Single and double changes in a nanobody modelled against an acyl carrier protein

The target was the acyl carrier protein of Parasutterella excrementihominis. Its site comprised a largely hydrophobic helical surface and adjoining loops, with polar and charged residues along the edges.

Target sequence: MKQYTREEIYNEVVGIMNKLFEIPTDEITSESKLMDDLDLDSIDAVEMIVQLQKMTGKRIQPEQFQSVRTVNDVVDVLEKLLNENNQKN

Starting nanobody (VHH) sequence: EVKLVESGGGLVQPGGSLRLSCAASGSIFSLFVMGWYRQTPGKQRDLVADIFGGGWIRYGDSVKGRFTISRDNTKNTVYLQMNSLKPEDTAVYYCYGVGSDLEKYWGQGTQVTVSS

This is the structural model for those sequences.
Amino acid sequence: MKQYTREEIYNEVVGIMNKLFEIPTDEITSESKLMDDLDLDSIDAVEMIVQLQKMTGKRIQPEQFQSVRTVNDVVDVLEKLLNENNQKN
Amino acid sequence: EVKLVESGGGLVQPGGSLRLSCAASGSIFSLFVMGWYRQTPGKQRDLVADIFGGGWIRYGDSVKGRFTISRDNTKNTVYLQMNSLKPEDTAVYYCYGVGSDLEKYWGQGTQVTVSS
């Protein structure tokens, strides 16, 4: 059905944040606001996008992140992206 | 490949307003970040405002509350509404964008002058 569970996607996103930005994983929750709580700026967001593209093998477009504010929002985008081919079939 | 085309700069009196526009062209896909930096002679470029494709917005401390950035992703265009302008806002304003390759793309700069 789908290649990734939501939990797997969340864990990957948290791992990327820890690796790229040295944010302790226990300080990240799905409700964490990327800018307000985790202090990421727009350039950090781009670095994260690059790593997410490498992880998924999928191209990410800026409009897919139009409503992204929290870690959970990132997971939502990735879940939709990874499941997109299944829906169109 | 990506080109940034700015418009809207000029001369304005203190307390006045200007609206800057910057359109990305030359490529179909959008930049992840679009925004504005400004520079006065002899200084580094300072962040004015930027917006990540999902509406993550940053403002420089000196412009917060007076400037508003917005973005039209369907036109690959970013706008900067500048209100309550002060003489210290005088600078060359550069549009910039950031692609997925982490490269910055810069516009040519537009002069904004706030003076009596």

All structures and binding outcomes described here were computed, and none was measured. Numbering is sequential along each chain rather than by an antibody scheme, and residues belong to the binder unless marked as the target's. Each candidate was made from, and compared with, the current lead, initially the starting nanobody.

1. Gly54Asp/Arg58Asp altered two CDR2 residues: Gly54, which grazed target Phe65, Gln66 and Arg69, and Arg58, which lay against target Asp41. Predicted affinity decreased sharply. No reliable pose emerged. Repulsion between Asp58 and target Asp41 was plausible, but the effects of the two changes were not separated.

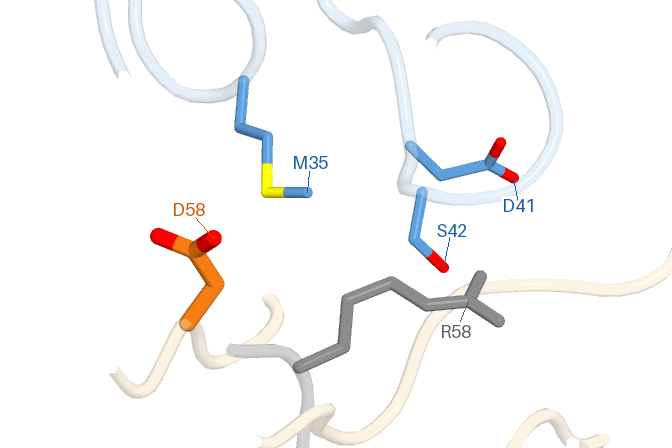
Arg58Asp near target Met35, Asp41 and Ser42, with the old side chain gray, the new one orange and target residues blue. These views use one predicted model apiece and draw its polar contacts as dashes; the description keeps to bonds found in a majority of the models.

2. Val33Arg replaced a CDR1 residue in light contact with target Ser42 and Val46. The candidate was a far poorer predicted binder and could not be placed with confidence. A long, charged side chain probably did not fit the space around this small valine.

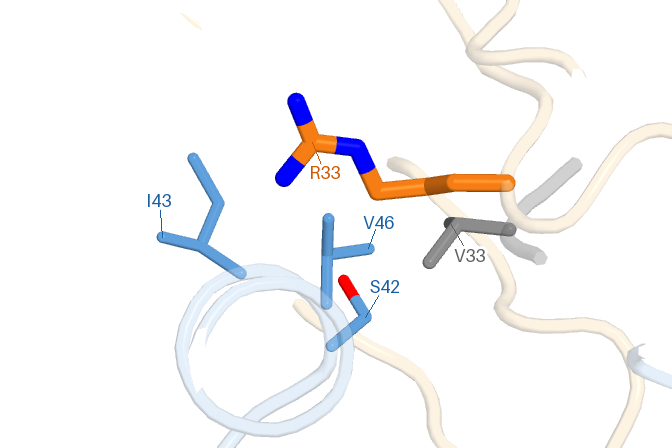
Val33Arg beside target Ser42, Ile43 and Val46.

3. Phe52Gly removed a CDR2 ring that rested on target Ser42, Ala45, Val46, Ile49 and Phe65. The candidate underperformed in silico, and its pose was uncertain. Glycine presumably left this mostly nonpolar patch uncovered.

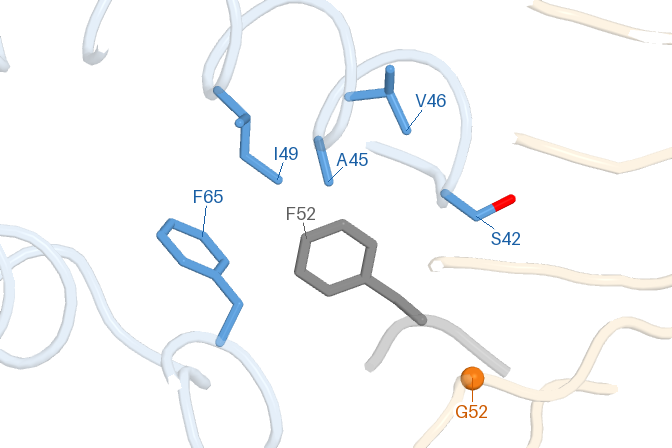
Phe52Gly with target Ala45, Val46, Ile49 and Phe65.

4. Phe32Trp enlarged the CDR1 ring lying against target Ile49, Ile60, Gln61 and Pro62. Predicted affinity decreased. No dependable complex was obtained, and the indole may have been too bulky for the space that phenylalanine occupied.

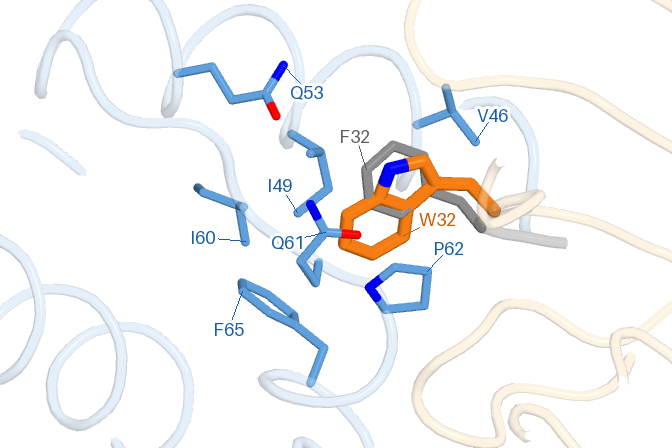
Phe32Trp among target Ile49, Ile60, Gln61 and Pro62.

5. Phe32His/Gly54Ser changed the same ring together with the glycine bordering target Phe65, Gln66 and Arg69. A much poorer predicted binder resulted, without a settled pose. Histidine's polarity could have weakened hydrophobic packing, serine could have crowded CDR2, or both.

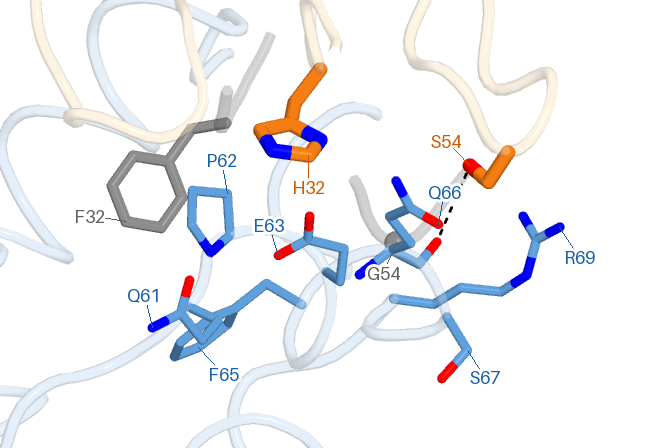
Phe32His/Gly54Ser with target Gln61, Pro62, Phe65, Gln66 and Arg69.

6. Leu102Lys put a charge on a CDR3 position that contacted target Val50. Predicted affinity was essentially unchanged, and the change was not kept. Lysine preserved that contact and formed a salt bridge with target Glu47, whose benefit may have been offset by the cost of desolvating both charges.

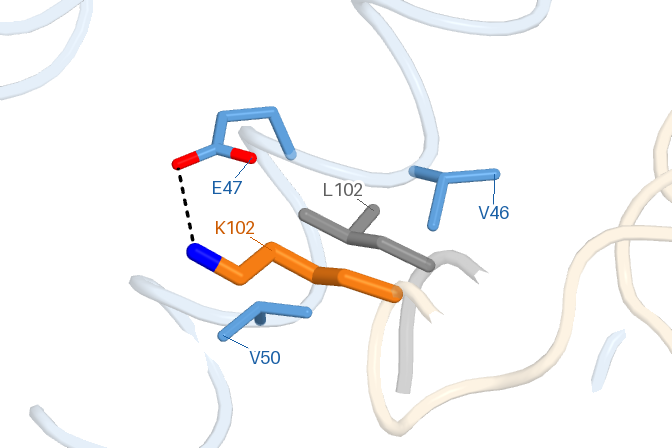
Leu102Lys near target Val46, Glu47 and Val50.

7. Asp50Phe/Gly54Gln replaced the CDR2 aspartate that hydrogen-bonded to target Ser42, along with the glycine near target Gln66. This candidate underperformed in silico and had no well-defined pose. The phenylalanine side chain could not supply that hydrogen bond, although glutamine might equally have been responsible.

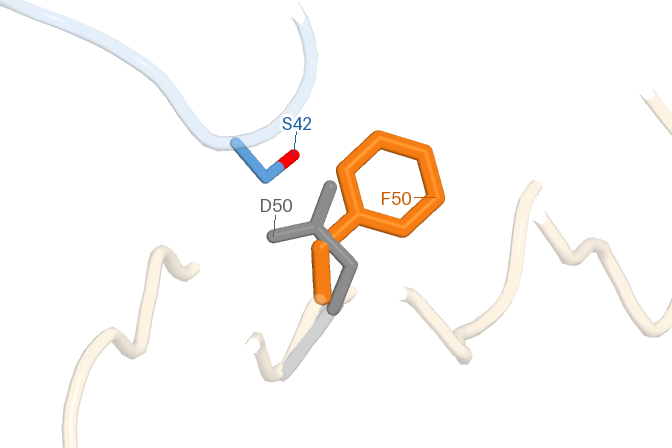
Asp50Phe beside target Ser42, with the variant superimposed on the current lead's pose.

8. Phe52Tyr added a hydroxyl to the ring covering target Ser42, Ala45, Val46, Ile49 and Phe65. The candidate roughly matched the current lead in silico and was set aside. Tyrosine hydrogen-bonded to the backbone of target Pro62 and Gln66, and Ser30 to target Glu63, but the ring no longer lay against target Ser42 and Val46. Polar gains and packing losses may have cancelled.

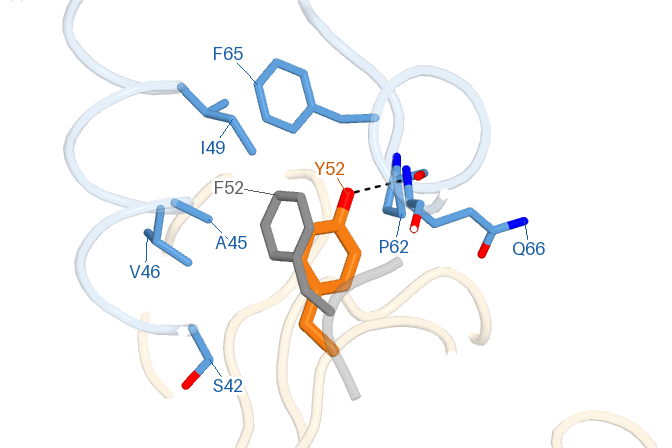
Phe52Tyr with target Ala45, Ile49, Pro62, Phe65 and Gln66.

9. Gly54Asp was next made alone, at the glycine skirting target Phe65, Gln66 and Arg69. Predicted affinity decreased steeply, and no trustworthy pose was found. Aspartate thus sufficed for a large loss despite the nearby positive charge, suggesting tight space or a backbone conformation that required glycine.

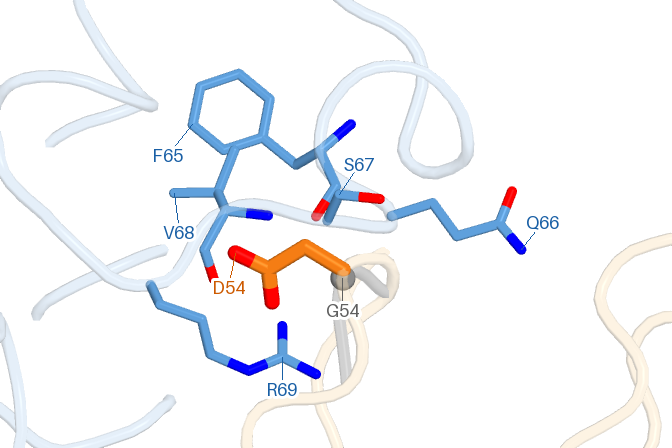
Gly54Asp overlaid on the current lead's pose, near target Phe65, Gln66 and Arg69.

10. Ser100Leu replaced a CDR3 serine that only brushed target Gln53. The candidate was neither a better nor a poorer predicted binder, so serine stayed. Leucine reached target Ile49 and Val50, and the contacts did not explain why this added packing brought no gain.

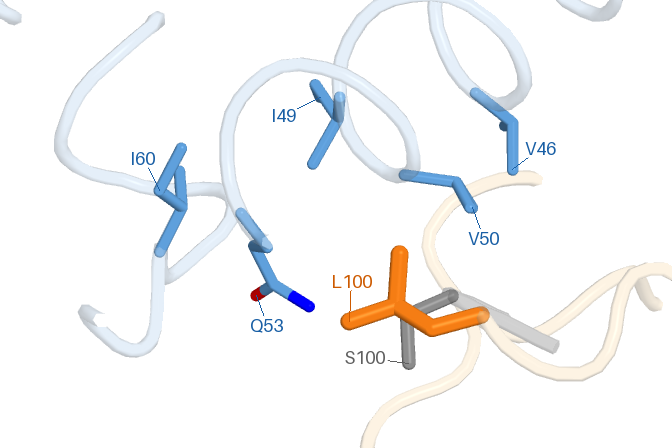
Ser100Leu beside target Ile49, Val50 and Gln53.

11. Phe32Lys exchanged the ring on target Ile49, Ile60, Gln61 and Pro62 for a flexible, charged chain. The candidate greatly underperformed in silico, with no convincing placement. Losing the ring and bringing a charge against nonpolar residues were both likely penalties.

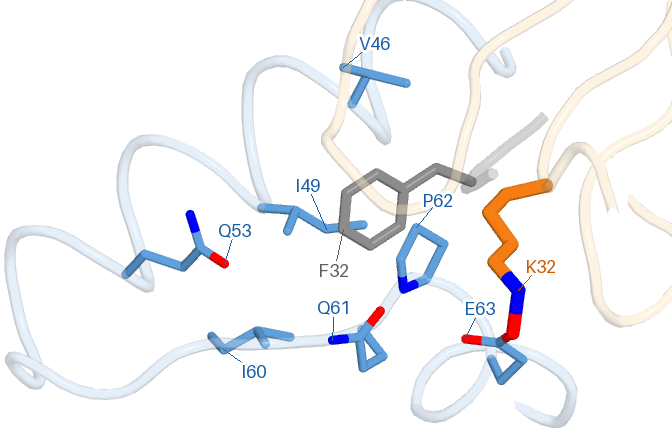
Phe32Lys among target Ile49, Ile60, Gln61 and Pro62.

12. Trp56Tyr changed a CDR2 residue that contacted target Leu34, Met35, Leu40, Asp41 and Ala45 and hydrogen-bonded to the backbone of target Val68. Predicted affinity increased, and the candidate became the current lead. Tyrosine retained the hydrogen bond but packed only against target Leu34 and Met35. The contacts alone did not account for the gain; perhaps the smaller ring made the bond with less strain.

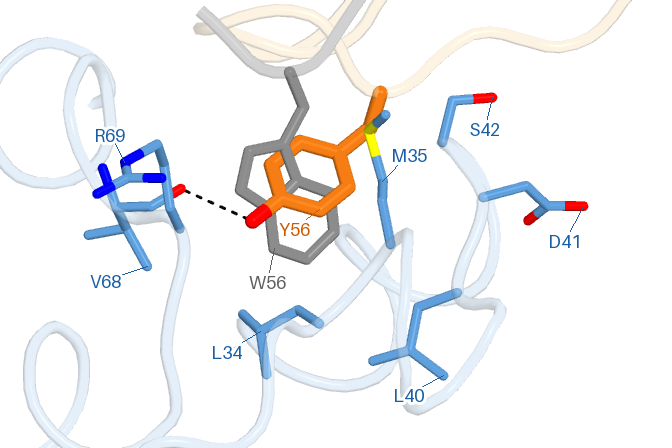
Trp56Tyr with target Leu34, Met35, Asp41 and Val68.

13. Tyr56Trp/Arg58Lys reverted the tyrosine on target Leu34, Met35 and Val68 and replaced an arginine that now contacted target Asp41 and Ile43 and hydrogen-bonded to target Ser42. The result was a far poorer predicted binder. Tryptophan kept the tyrosine's contacts and added target Ala45, whereas lysine merely grazed target Asp41. Loss of the arginine's reach and hydrogen bonding probably compounded the reversal of the previous gain.

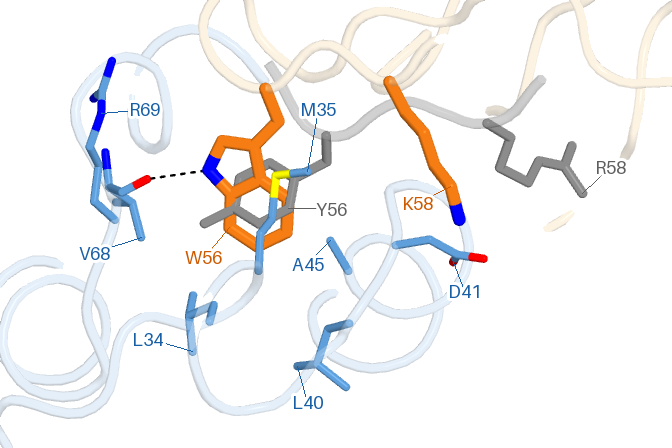
Tyr56Trp/Arg58Lys with target Leu34, Met35, Asp41, Ala45 and Val68.

14. Ser100Ala removed the hydroxyl from a serine that, in the current lead, rested on target Pro62. Predicted affinity held steady, and the candidate was not adopted. Alanine made the same contact, suggesting that the hydroxyl was dispensable.

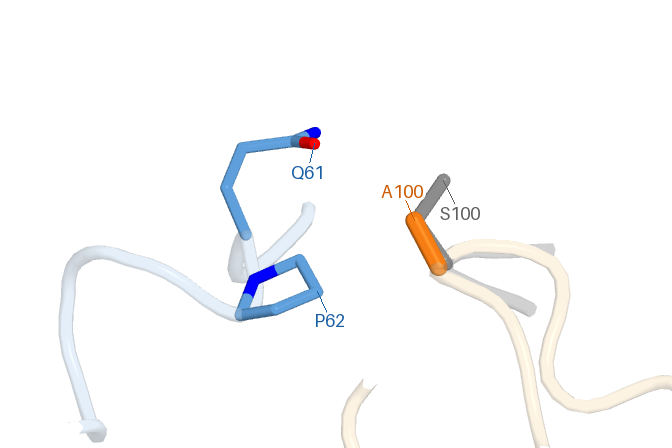
Ser100Ala beside target Gln61 and Pro62.

15. Phe32Trp/Gly55Ser altered the ring on target Ile49, Ile60, Gln61 and Pro62 and a CDR2 glycine in marginal contact with target Met35. The candidate underperformed by a wide margin in silico. Tryptophan additionally reached target Phe65, and serine hydrogen-bonded to the backbone of target Gln66. However, the pose shifted, and although other contacts formed, Arg58 lost its packing against target Asp41, as did Ser100 against target Pro62. Either change may have displaced the binder from a more favorable position.

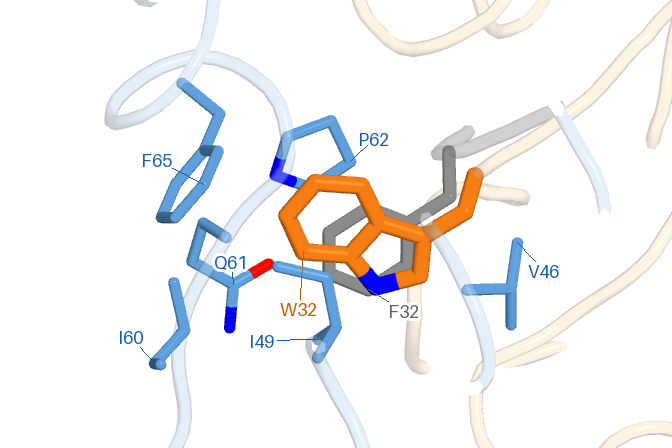
Phe32Trp with target Ile49, Ile60, Gln61, Pro62 and Phe65.

16. Gly53Ile/Ser100Ala combined a change at a CDR2 glycine lacking stable target contact with another at the serine on target Pro62. This candidate outperformed the current lead in silico and replaced it, carrying both changes forward. Isoleucine packed against target Pro62 and Gln66, while alanine stayed on target Pro62. The Gly54 backbone gained a hydrogen bond to target Arg69, and Tyr56 reached target Asp41. Because Ser100Ala alone had been neutral, the gain probably came from isoleucine filling unused space.

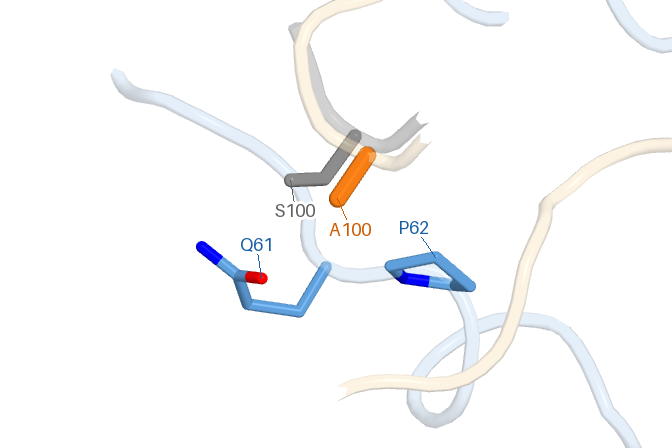
Ser100Ala, one of the two changes, near target Gln61 and Pro62.

17. Ile28Thr changed a CDR1 residue with no persistent target contact. The candidate was a comparable predicted binder and was not retained. Threonine likewise made no lasting contact, consistent with a position outside the interface.

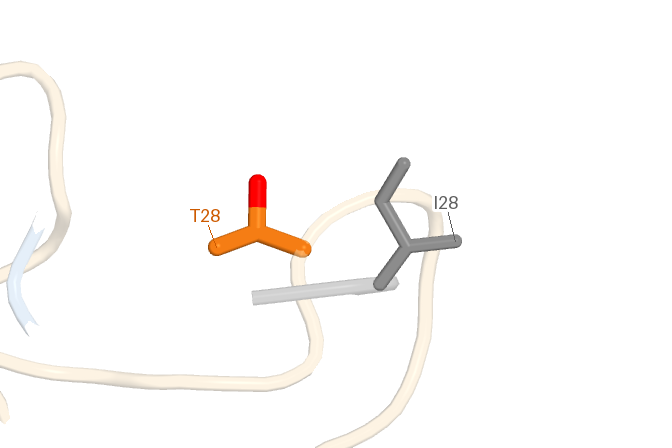
Ile28Thr, with no target residue close enough to be drawn.

18. Asp101Gly removed a CDR3 side chain that also lacked regular contact with the target. A large decrease in predicted affinity followed, and the pose became uncertain. Target contacts offered no explanation; aspartate may have supported the loop's shape, or glycine may have made it too flexible.

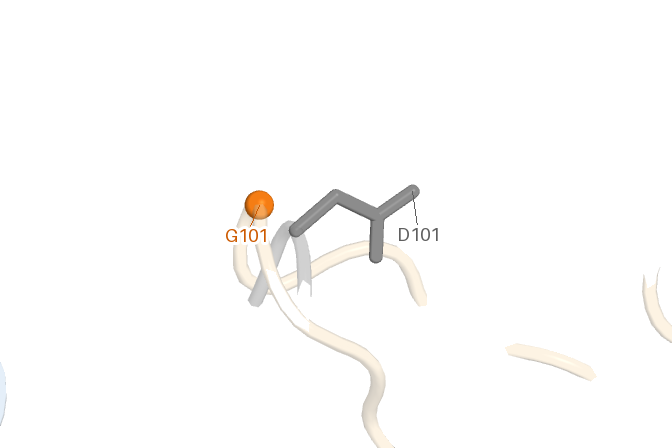
Asp101Gly superimposed on the current lead's pose, with no target residue near enough to show.

19. Gly54Tyr placed a large ring on the residue whose backbone now hydrogen-bonded to target Arg69. The candidate heavily underperformed in silico and yielded no reliable complex. As with the other replacements here, a side chain probably crowded the target or distorted the loop.

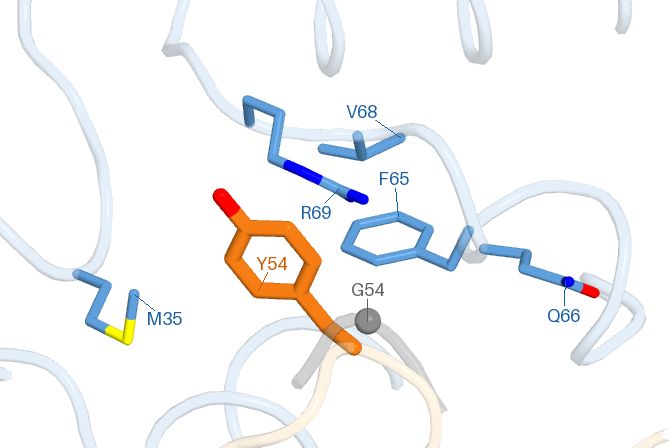
Gly54Tyr near target Met35, Phe65, Gln66 and Arg69.

The best design overall was candidate 16, which carried Gly53Ile/Trp56Tyr/Ser100Ala relative to the starting nanobody. It was a far better predicted binder than the start, and its interface was modelled with moderate confidence.

Final sequence: EVKLVESGGGLVQPGGSLRLSCAASGSIFSLFVMGWYRQTPGKQRDLVADIFIGGYIRYGDSVKGRFTISRDNTKNTVYLQMNSLKPEDTAVYYCYGVGADLEKYWGQGTQVTVSS

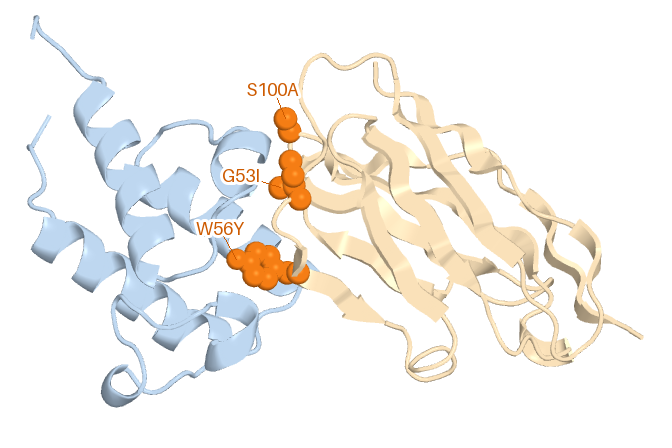
The final complex, with the target pale blue, the binder pale orange and side chains that differ from the start as orange spheres.

The predictions favored an interface carried mainly by CDR2, with support from CDR1. Phenylalanines at positions 32 and 52 covered the hydrophobic surface around target Ile49, with tyrosine tolerated at 52, and an aliphatic side chain at 53 extended the packing to target Pro62 and Gln66. At 56, tyrosine was preferred to tryptophan for contacting target Leu34 and Met35 and bonding to the backbone of target Val68. Asp50 and Arg58 supplied polar partners for target Ser42, although neither was changed alone. Positions 28, 100 and 102 accepted the alternatives tried.

The predictions argued against a larger or charged residue at 32, arginine at 33, removal of the ring at 52 and glycine in place of Asp101. Every candidate that replaced Gly54 also fared worse. Extra hydrogen bonds, salt bridges or packing did not by themselves raise predicted affinity, which appeared to depend more on side chains that fitted without disturbing the loops or the pose.